A lysine in the loop near the target's C-terminus, flanked by a second lysine and a glutamate, is the landmark of this site. The target is a transcriptional regulator from Bacillaceae, possibly a single domain of it, and the binder is an antibody Fv. All structures and binding outcomes here come from computation, and none has been measured.

Target: MYYYGERKPLKERMEEKEKEILGVIAKLLKKGNHPPSVREITRAAGMNSTSTTFEYLKRLQKKGLIDWEPKKIRTLKIIKKESSAE

Starting design: VH: EVQLQQSGAELVKPGASVKISCKASGYRSRIYSMNWVKQSRGKSLEWIGYIFPVYGSPNYNQRFKGKATLTVDKSSSTAYIQLNSLTSEDSAVYYCARGYIAGLYAMEYWGQGTSVTVSS VL: DIVMTQTTSSLSASLGDRVTISCRASQDIDDDLNWYQQKPDGTVKLLLYYASKLSSGVPSRFSGSGSGTDYSLTISNLEPEDIATYYCQQSDSSPYTFGGGTKLEIK

In silico complex, binder last:
Amino acid sequence: MYYYGERKPLKERMEEKEKEILGVIAKLLKKGNHPPSVREITRAAGMNSTSTTFEYLKRLQKKGLIDWEPKKIRTLKIIKKESSAE
Amino acid sequence: EVQLQQSGAELVKPGASVKISCKASGYRSRIYSMNWVKQSRGKSLEWIGYIFPVYGSPNYNQRFKGKATLTVDKSSSTAYIQLNSLTSEDSAVYYCARGYIAGLYAMEYWGQGTSVTVSS
Amino acid sequence: DIVMTQTTSSLSASLGDRVTISCRASQDIDDDLNWYQQKPDGTVKLLLYYASKLSSGVPSRFSGSGSGTDYSLTISNLEPEDIATYYCQQSDSSPYTFGGGTKLEIK
Repeated sequence: MYYYGERKPLKERMEEKEKEILGVIAKLLKKGNHPPSVREITRAAGMNSTSTTFEYLKRLQKKGLIDWEPKKIRTLKIIKKESSAE
Repeated sequence: EVQLQQSGAELVKPGASVKISCKASGYRSRIYSMNWVKQSRGKSLEWIGYIFPVYGSPNYNQRFKGKATLTVDKSSSTAYIQLNSLTSEDSAVYYCARGYIAGLYAMEYWGQGTSVTVSS
Repeated sequence: DIVMTQTTSSLSASLGDRVTISCRASQDIDDDLNWYQQKPDGTVKLLLYYASKLSSGVPSRFSGSGSGTDYSLTISNLEPEDIATYYCQQSDSSPYTFGGGTKLEIK
């Protein structure tokens, strides 16, 4: 019987998945000539659900780490520089 | 023109703790990873871990869990490593290094290194 | 942990030479390989990332190649400033391990 008290809190597990997905996006952008689709990200991250993947993409976007044009996921980019304080 | 400025050399006794700072200057960004790397004299580089300021929670090389604590002060753009329960095996140069691409950790900018000497 | 092996620990060459430094991973790292230069004064600089992409400001006489488990760094037309130790590092899976380094001396 294994030990239940060893599981990480849900928020930590979600943040770990966010970091993993961000790494997958970075790798796909380095490999390809095009920003990846949600399906490509889902497959590369070893996930089963594009809707779950998209929820993580929205979390990353809210944190300012990635962006895309509405309804055009193929414009996905990693934000490398914040807006200037000027 | 990103520059990483580390705090000065440390000479400490066994059992003590030290805290090394790494201040980023140039343009500011919250979308970087700050990594820490150890190099013992005449040896290769060892990755200790990283922290993303946006998350605040670090990721460690398992070999350094309990030895190192990584933190960040976002308001001052300063990252820290605290080394606990020091022994002679902890004597090394410690670098901070900034990666821009999450999950891939190519460390584009490096601090000058901080020498830690643990003497009995 | 992924073991990164640089079998040549030191290497001596003449100005203007072309040298190649090898790096092998204990498993496929899918081109997630970085190269760093450490000068004698301890200064460290990223040269290449993702096996072959040049970091900003790095001269084109540095190039990288390889795939899977076998990678190399080539330095063409050696200059005095190239006296350094060169490290490979995989960034495919945590912990992100380094090779043992290859020290380049110019005779």

Numbering is sequential along each chain. Binder residues are marked VH or VL, and unmarked residues belong to the target.

At the outset, CDR-H1 and CDR-H3 meet the loop around that lysine, Lys81. CDR-H2 rests against Glu15, Glu18, Lys19, Lys63 and Leu65, while VL faces the helical lysines Lys27, Lys30 and Lys31. Each round mutates the best design so far, the incumbent.

What follows from changing VH Ser29 to Phe in CDR-H1? The variant outperforms the start in silico and becomes the incumbent. The serine only grazed Lys80 and Glu82, and the phenylalanine makes no lasting target contact. The salt bridge to Glu82 passes from VH Arg30 to VH Arg98, so the ring may act indirectly, by reshaping its loop.

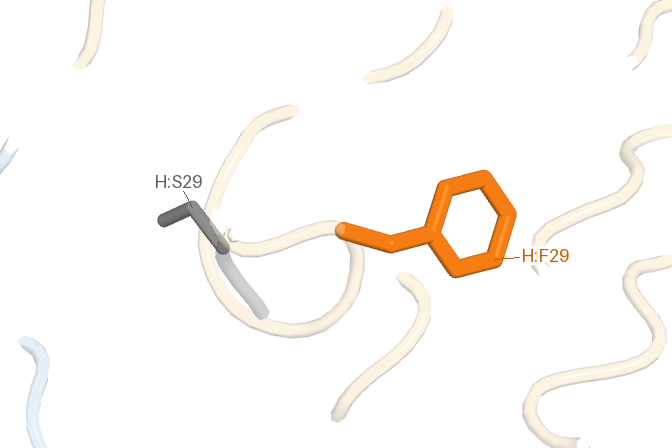
VH Ser29 to Phe, with the old binder overlaid on the new pose, old side chain gray, new orange, and no target residue (blue in close-ups) near enough to draw. In every panel, a dashed line is a polar contact in that particular model; the text follows the consensus of the predictions, so the two can differ.

How do VH Gly26 to Thr (CDR-H1), VH Leu104 to Phe (CDR-H3) and VL Tyr50 to Gln (CDR-L2) fare together? They are computed to be unfavorable and are dropped. The threonine loses a faint touch on Ser83, the phenylalanine packs on Gly23 and Lys27 where leucine brushed Gly23 and Ala26, and the glutamine still lies against Lys30. These contacts do not explain the setback.

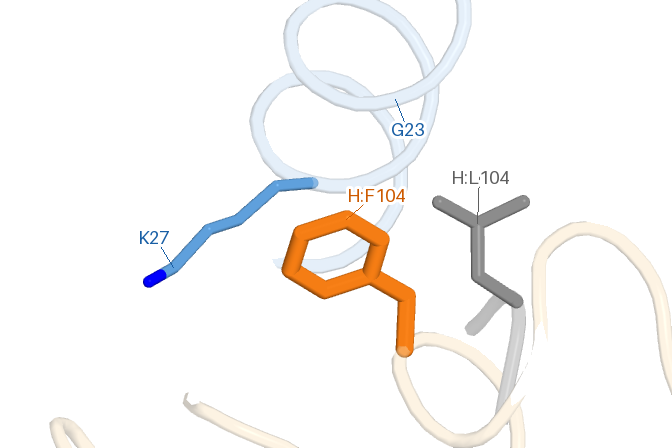
VH Leu104 to Phe beside Gly23 and Lys27, with the old binder overlaid on the new pose.

What about VH Ser57 to Arg in CDR-H2 with VH Gly103 to Ile in CDR-H3? Predicted performance is about level, and the incumbent stays. The arginine trades hydrogen bonds to Lys19 for salt bridges to Glu12 and Glu15, while the isoleucine, like the glycine, finds no partner. VL Asp32 loses a bridge to Lys30, so gains and losses may cancel.

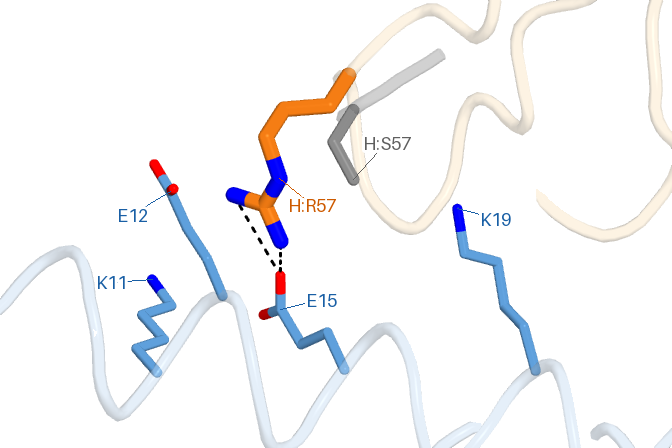
VH Ser57 to Arg with Lys11, Glu12, Glu15 and Lys19.

What happens with VH Phe52 to Asp (CDR-H2), VH Tyr100 to Lys (CDR-H3) and VL Tyr50 to Glu? The variant underperforms badly in silico and is discarded. The three rings had packed on Leu22, Lys80 and Lys30 respectively. The variant cannot be placed reliably, so its contacts are unknown, but swapping so much aromatic surface for charges plausibly undermines the fit.

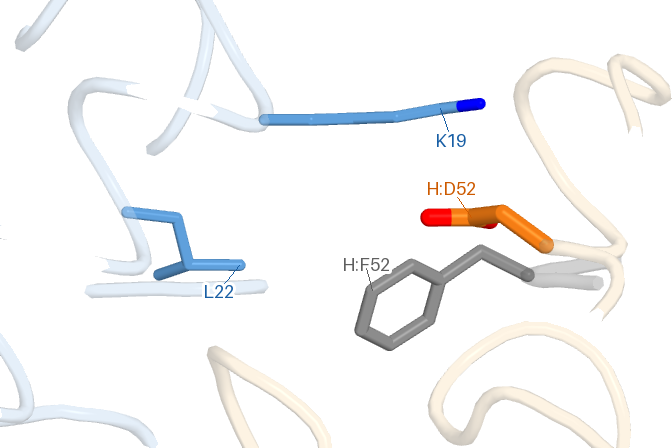
VH Phe52 to Asp near Lys19 and Leu22, with the variant overlaid on the earlier pose.

How does VH Gly103 to Asp do alongside VL Ser94 to Thr in CDR-L3? The pair is computed to be favorable, and both are carried forward. Where glycine had no partner, the aspartate forms a salt bridge with Lys81, and VH Tyr100 moves its packing from Lys80 to Lys81. VL position 94 stays clear of the target. The new charge pair is the likelier cause, though it is not isolated here.

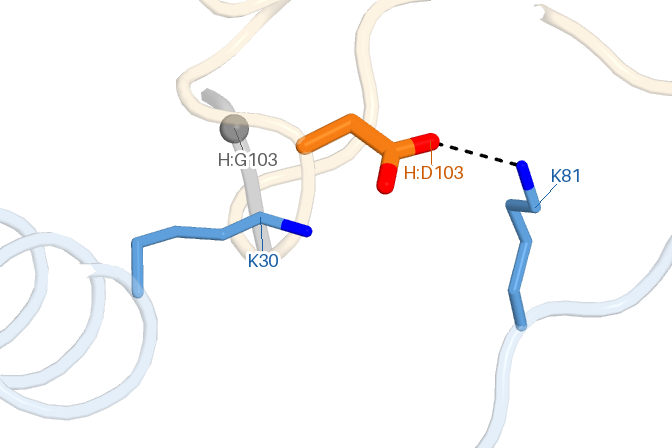
VH Gly103 to Asp with Lys30 and Lys81.

What is the effect of VH Arg98 to Val, at the base of CDR-H3? It underperforms in silico, so the arginine stays. That long side chain hydrogen-bonded to the backbone of Glu82, which a short, nonpolar valine cannot do. VH Tyr100 also slips off Ile78, suggesting that the arginine helps seat the loop.

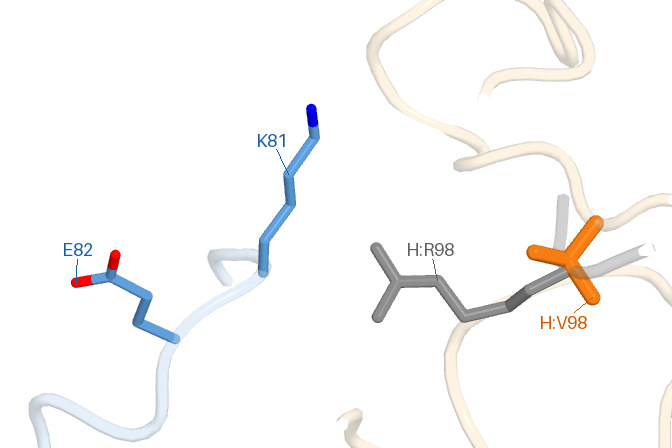
VH Arg98 to Val with Lys81 and Glu82.

Where do VH Arg28 to Lys (CDR-H1), VH Tyr100 to Asp and VH Tyr109 to Gln (both CDR-H3) lead? The combination is computed to be unfavorable and is set aside. The lysine packs on Lys81, giving up the arginine's hold on Glu82, and the glutamine loses Ser84. The aspartate pairs with Lys80 but forfeits the tyrosine's packing on Ile78 and Lys81 and its bonds to the target backbone. Salt bridges to Lys81 vanish too, so the new pairing seems poor compensation.

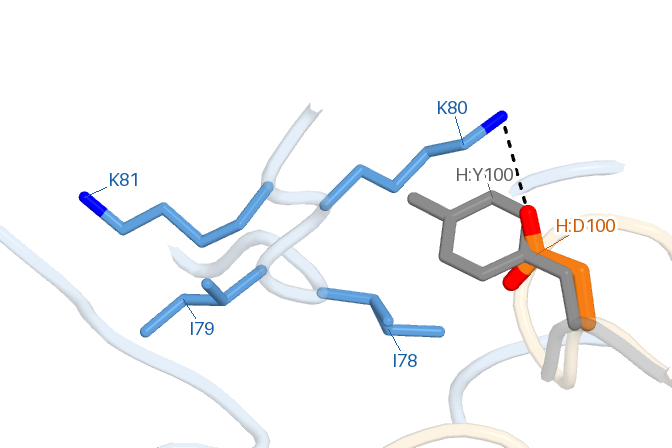
VH Tyr100 to Asp with Ile78, Ile79, Lys80 and Lys81.

What comes of VH Ser33 to Thr (CDR-H1) with VH Ala102 to Glu and VH Glu108 to Asp (both CDR-H3)? This set outperforms the incumbent in silico and replaces it. Where alanine packed on Ile78, the glutamate packs on and pairs with Lys80 and hydrogen-bonds to the Lys81 backbone. The shorter acid at VH 108 keeps its bridge to Lys81, and VH 33 remains out of contact. More acid facing adjacent lysines is a plausible explanation, though the credit cannot be divided.

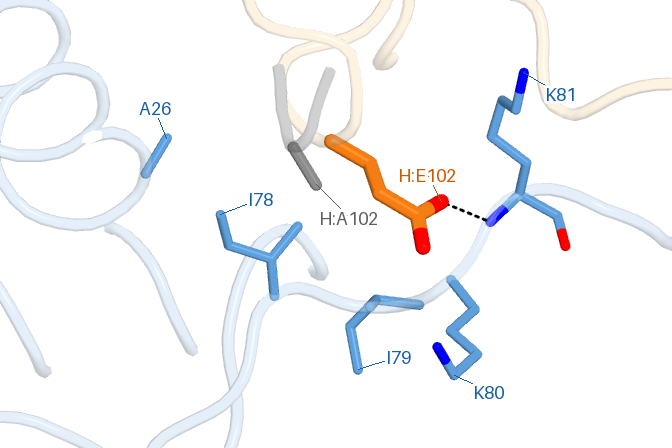
VH Ala102 to Glu with Ala26, Ile78, Ile79, Lys80 and Lys81.

How do VH Tyr100 to Pro, VH Ile101 to Val (CDR-H3) and VL Lys53 to Arg (CDR-L2) compare? They underperform by a wide margin in silico and are rejected. Proline loses all the tyrosine's contacts with Ile78, Ile79 and Lys81, and valine keeps Ile78 but no longer reaches Leu22 or Ala26. The arginine adds a hydrogen bond to the Lys30 backbone. The binder shifts position, probably because CDR-H3 no longer fills the space between helix and loop.

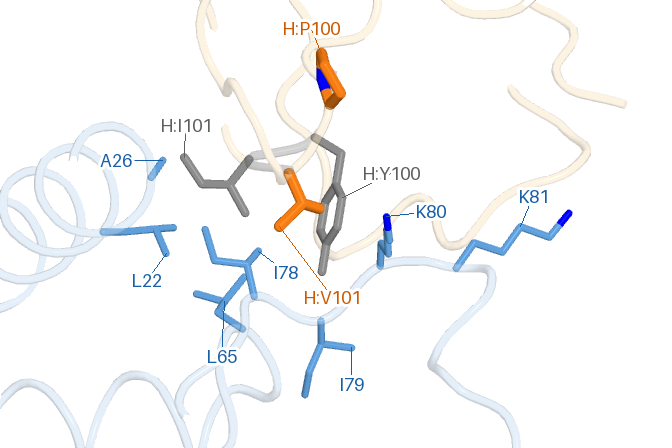
VH Tyr100 to Pro and VH Ile101 to Val with Leu22, Ala26, Leu65 and Ile78 through Lys81.

What if VH Tyr100 to Asp comes with VL Tyr49 to Gln, in the framework, and VL Tyr50 to Met? The result is computed to be unfavorable, and the incumbent stands. The aspartate again exchanges broad packing for a bridge to Lys80. The methionine preserves packing on Lys30, but the glutamine loses both packing and a hydrogen bond there. The pose moves and CDR-H1 sheds bonds to Glu82, consistent with the rings having steadied the binder.

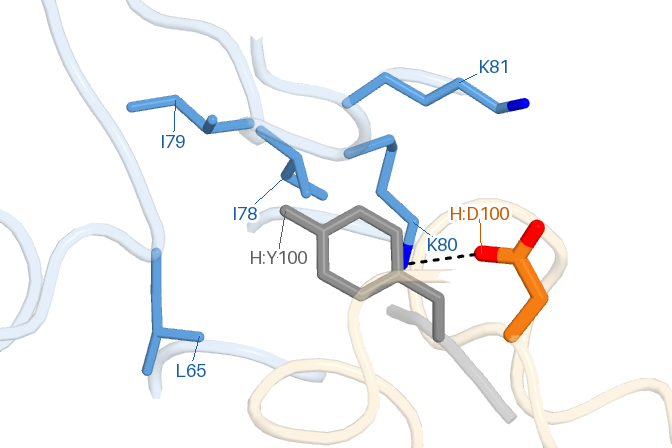
VH Tyr100 to Asp with Leu65 and Ile78 through Lys81.

What does VH Asp103 to Lys do by itself? The charge reversal underperforms in silico and is not kept. The aspartate packed against Lys81 and paired with it, whereas the lysine makes no stable contact and may be repelled. Because this mutation comes alone, it supports the inference that an acid suits this position.

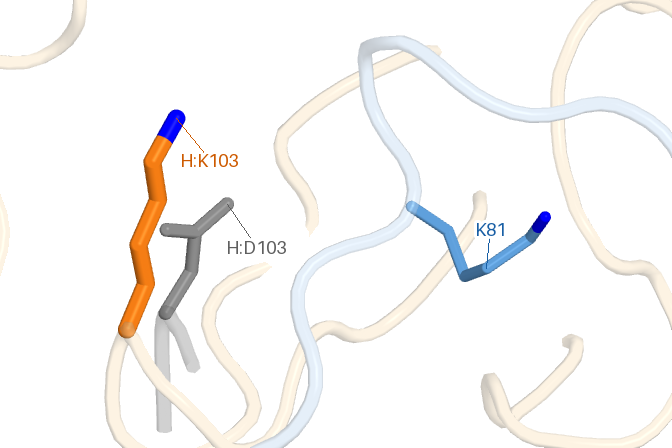
VH Asp103 to Lys with Lys81.

How does VH Val54 to Tyr fare in CDR-H2? It is computed to be unfavorable, so valine remains. Both side chains pack on Lys63, and the variant even gains contacts elsewhere, including VH Val2 against Glu82 and Ser84. The contacts leave this result unexplained.

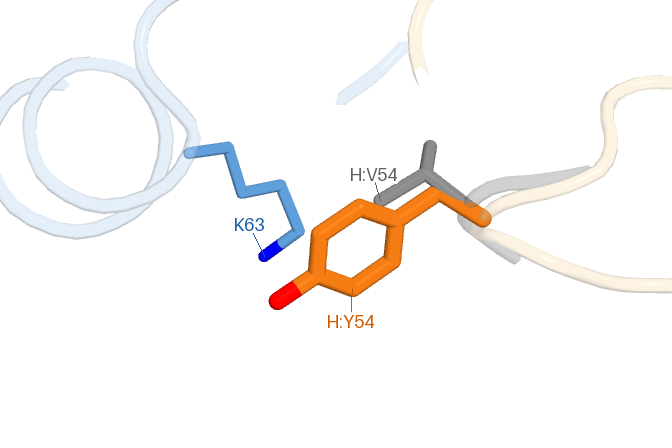
VH Val54 to Tyr with Lys63.

And VL Ser55 to Gln, in CDR-L2? It makes little difference in silico and is not adopted. The serine was out of contact, and the longer glutamine only skims Lys81. Packing is gained on Lys27 but lost on Ile79 and Lys30, apparently an even exchange.

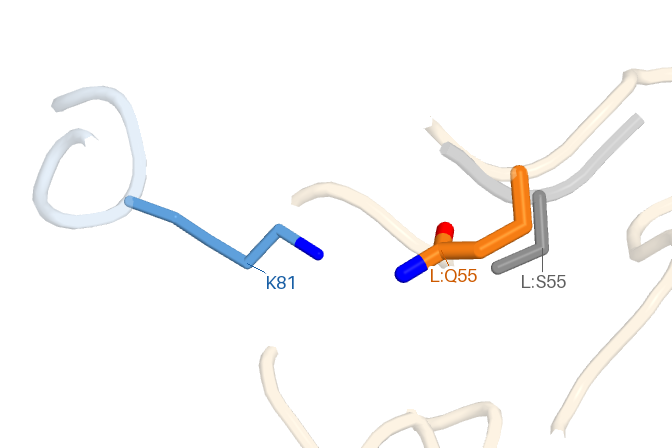
VL Ser55 to Gln with Lys81.

What happens when VL Ser55 to Gln is joined by VH Arg30 to Leu (CDR-H1) and VL Asp92 to His (CDR-L3)? Together they outperform the incumbent in silico, and all are carried forward. The glutamine now hydrogen-bonds to Lys81, and VH Leu104 packs on Lys27, although VH Glu102 loses its bridge to Lys80. The leucine gives up the arginine's bond to the Lys63 backbone, and VL 92 has no steady partner before or after. Since the glutamine alone was neutral, the gain seems to need at least one companion, for reasons the contacts leave unclear.

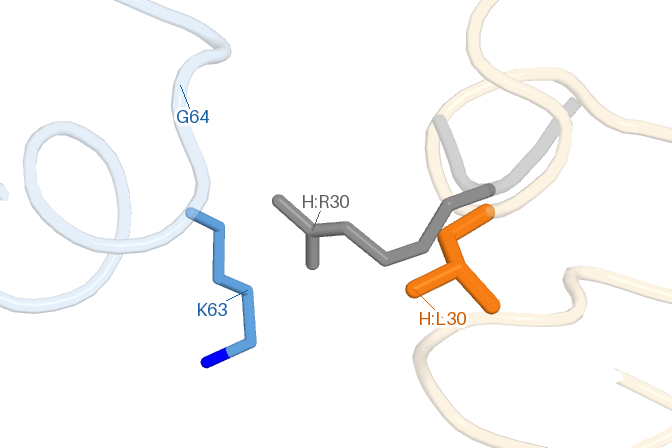
VH Arg30 to Leu with Lys63 and Gly64.

What does VH Gly26 to Lys bring? The computed outcome is essentially unchanged, and glycine stays. Either residue merely brushes Glu82, and the added charge forms no salt bridge. This position seems too peripheral for a lysine to help.

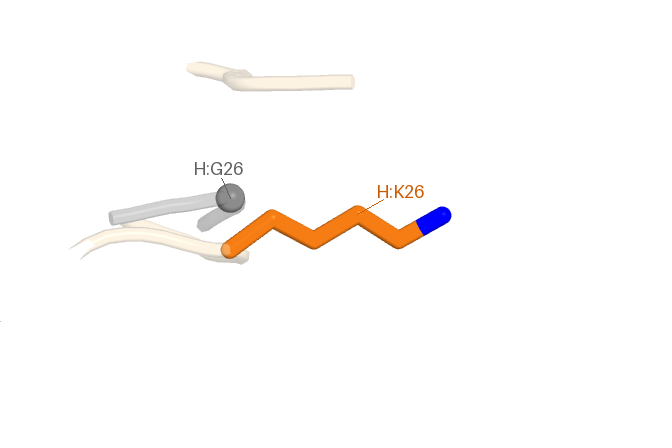
VH Gly26 to Lys, with no target residue near enough to draw.

How do VH Tyr100 to Trp, VL Asp32 to Gln (CDR-L1) and VL Tyr50 to Glu perform? They are computed to be strongly unfavorable and are discarded. Tryptophan keeps Ile78 and Lys81 but loses Leu65 and the hydrogen bond to the Ile79 backbone. The neutral glutamine surrenders a salt bridge to Lys27, while the glutamate gains one to Lys30 but stops packing on Lys27. Weaker holds on both loop and helix probably add up.

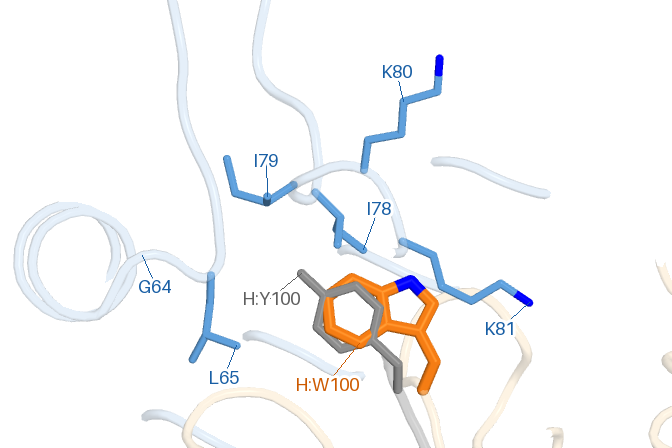
VH Tyr100 to Trp with Gly64, Leu65 and Ile78 through Lys81.

What is the result of VL Lys53 to Trp? It roughly ties the incumbent in silico and is left out. The indole packs on Lys30, which the lysine hardly reached, but VL Asp30 loses its salt bridge to Lys27, perhaps offsetting the added surface.

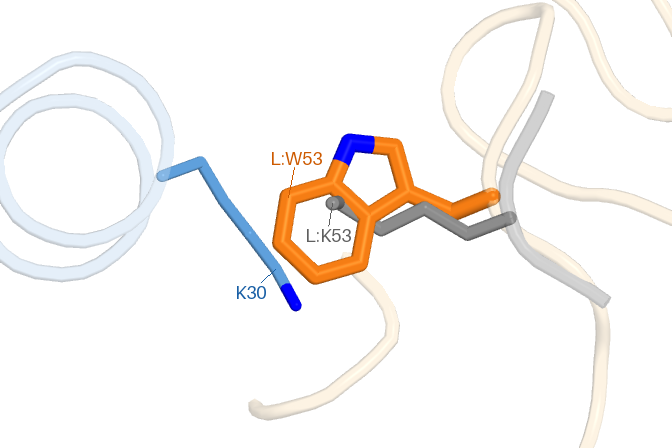
VL Lys53 to Trp with Lys30.

The best design overall carries VH Phe29, Leu30, Thr33, Glu102, Asp103 and Asp108 with VL Gln55, His92 and Thr94. It far outperforms the start in silico, and its interface is predicted with confidence.

Final design: VH: EVQLQQSGAELVKPGASVKISCKASGYRFLIYTMNWVKQSRGKSLEWIGYIFPVYGSPNYNQRFKGKATLTVDKSSSTAYIQLNSLTSEDSAVYYCARGYIEDLYAMDYWGQGTSVTVSS VL: DIVMTQTTSSLSASLGDRVTISCRASQDIDDDLNWYQQKPDGTVKLLLYYASKLQSGVPSRFSGSGSGTDYSLTISNLEPEDIATYYCQQSHSTPYTFGGGTKLEIK

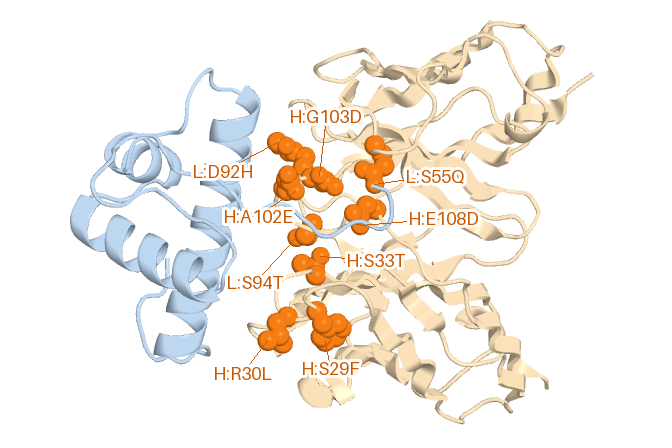
The final complex, with the target pale blue, the binder pale orange and side chains that differ from the start as orange spheres.

The predictions favor a binder that surrounds Lys80 and Lys81 with acidic and polar groups: VH Glu102, Asp103 and Asp108, and VL Gln55. The clearest single-mutation evidence supports an acid at VH 103 and an arginine at VH 98, reaching the Glu82 backbone. Beside them, VH Tyr100 and Ile101 supply nonpolar bulk against Leu22, Ala26, Leu65 and Ile78, with the tyrosine also bonding to the target backbone. VH Arg28, Tyr32 and Tyr109 hold the tail around Glu82 and Ser84, and VH Phe52 and Tyr55 cover Lys19. On the same helix, VL Asp30 and Asp32 complement Lys27, while VL Tyr50 lies against Lys27 and Lys30.

The predictions discourage lysine at VH 103, valine at VH 98 and tyrosine at VH 54. Every variant replacing VH Tyr100 or VL Tyr50 also underperformed, although always alongside other mutations. On this lysine-rich surface, new salt bridges look most useful when the aromatic packing around them is preserved.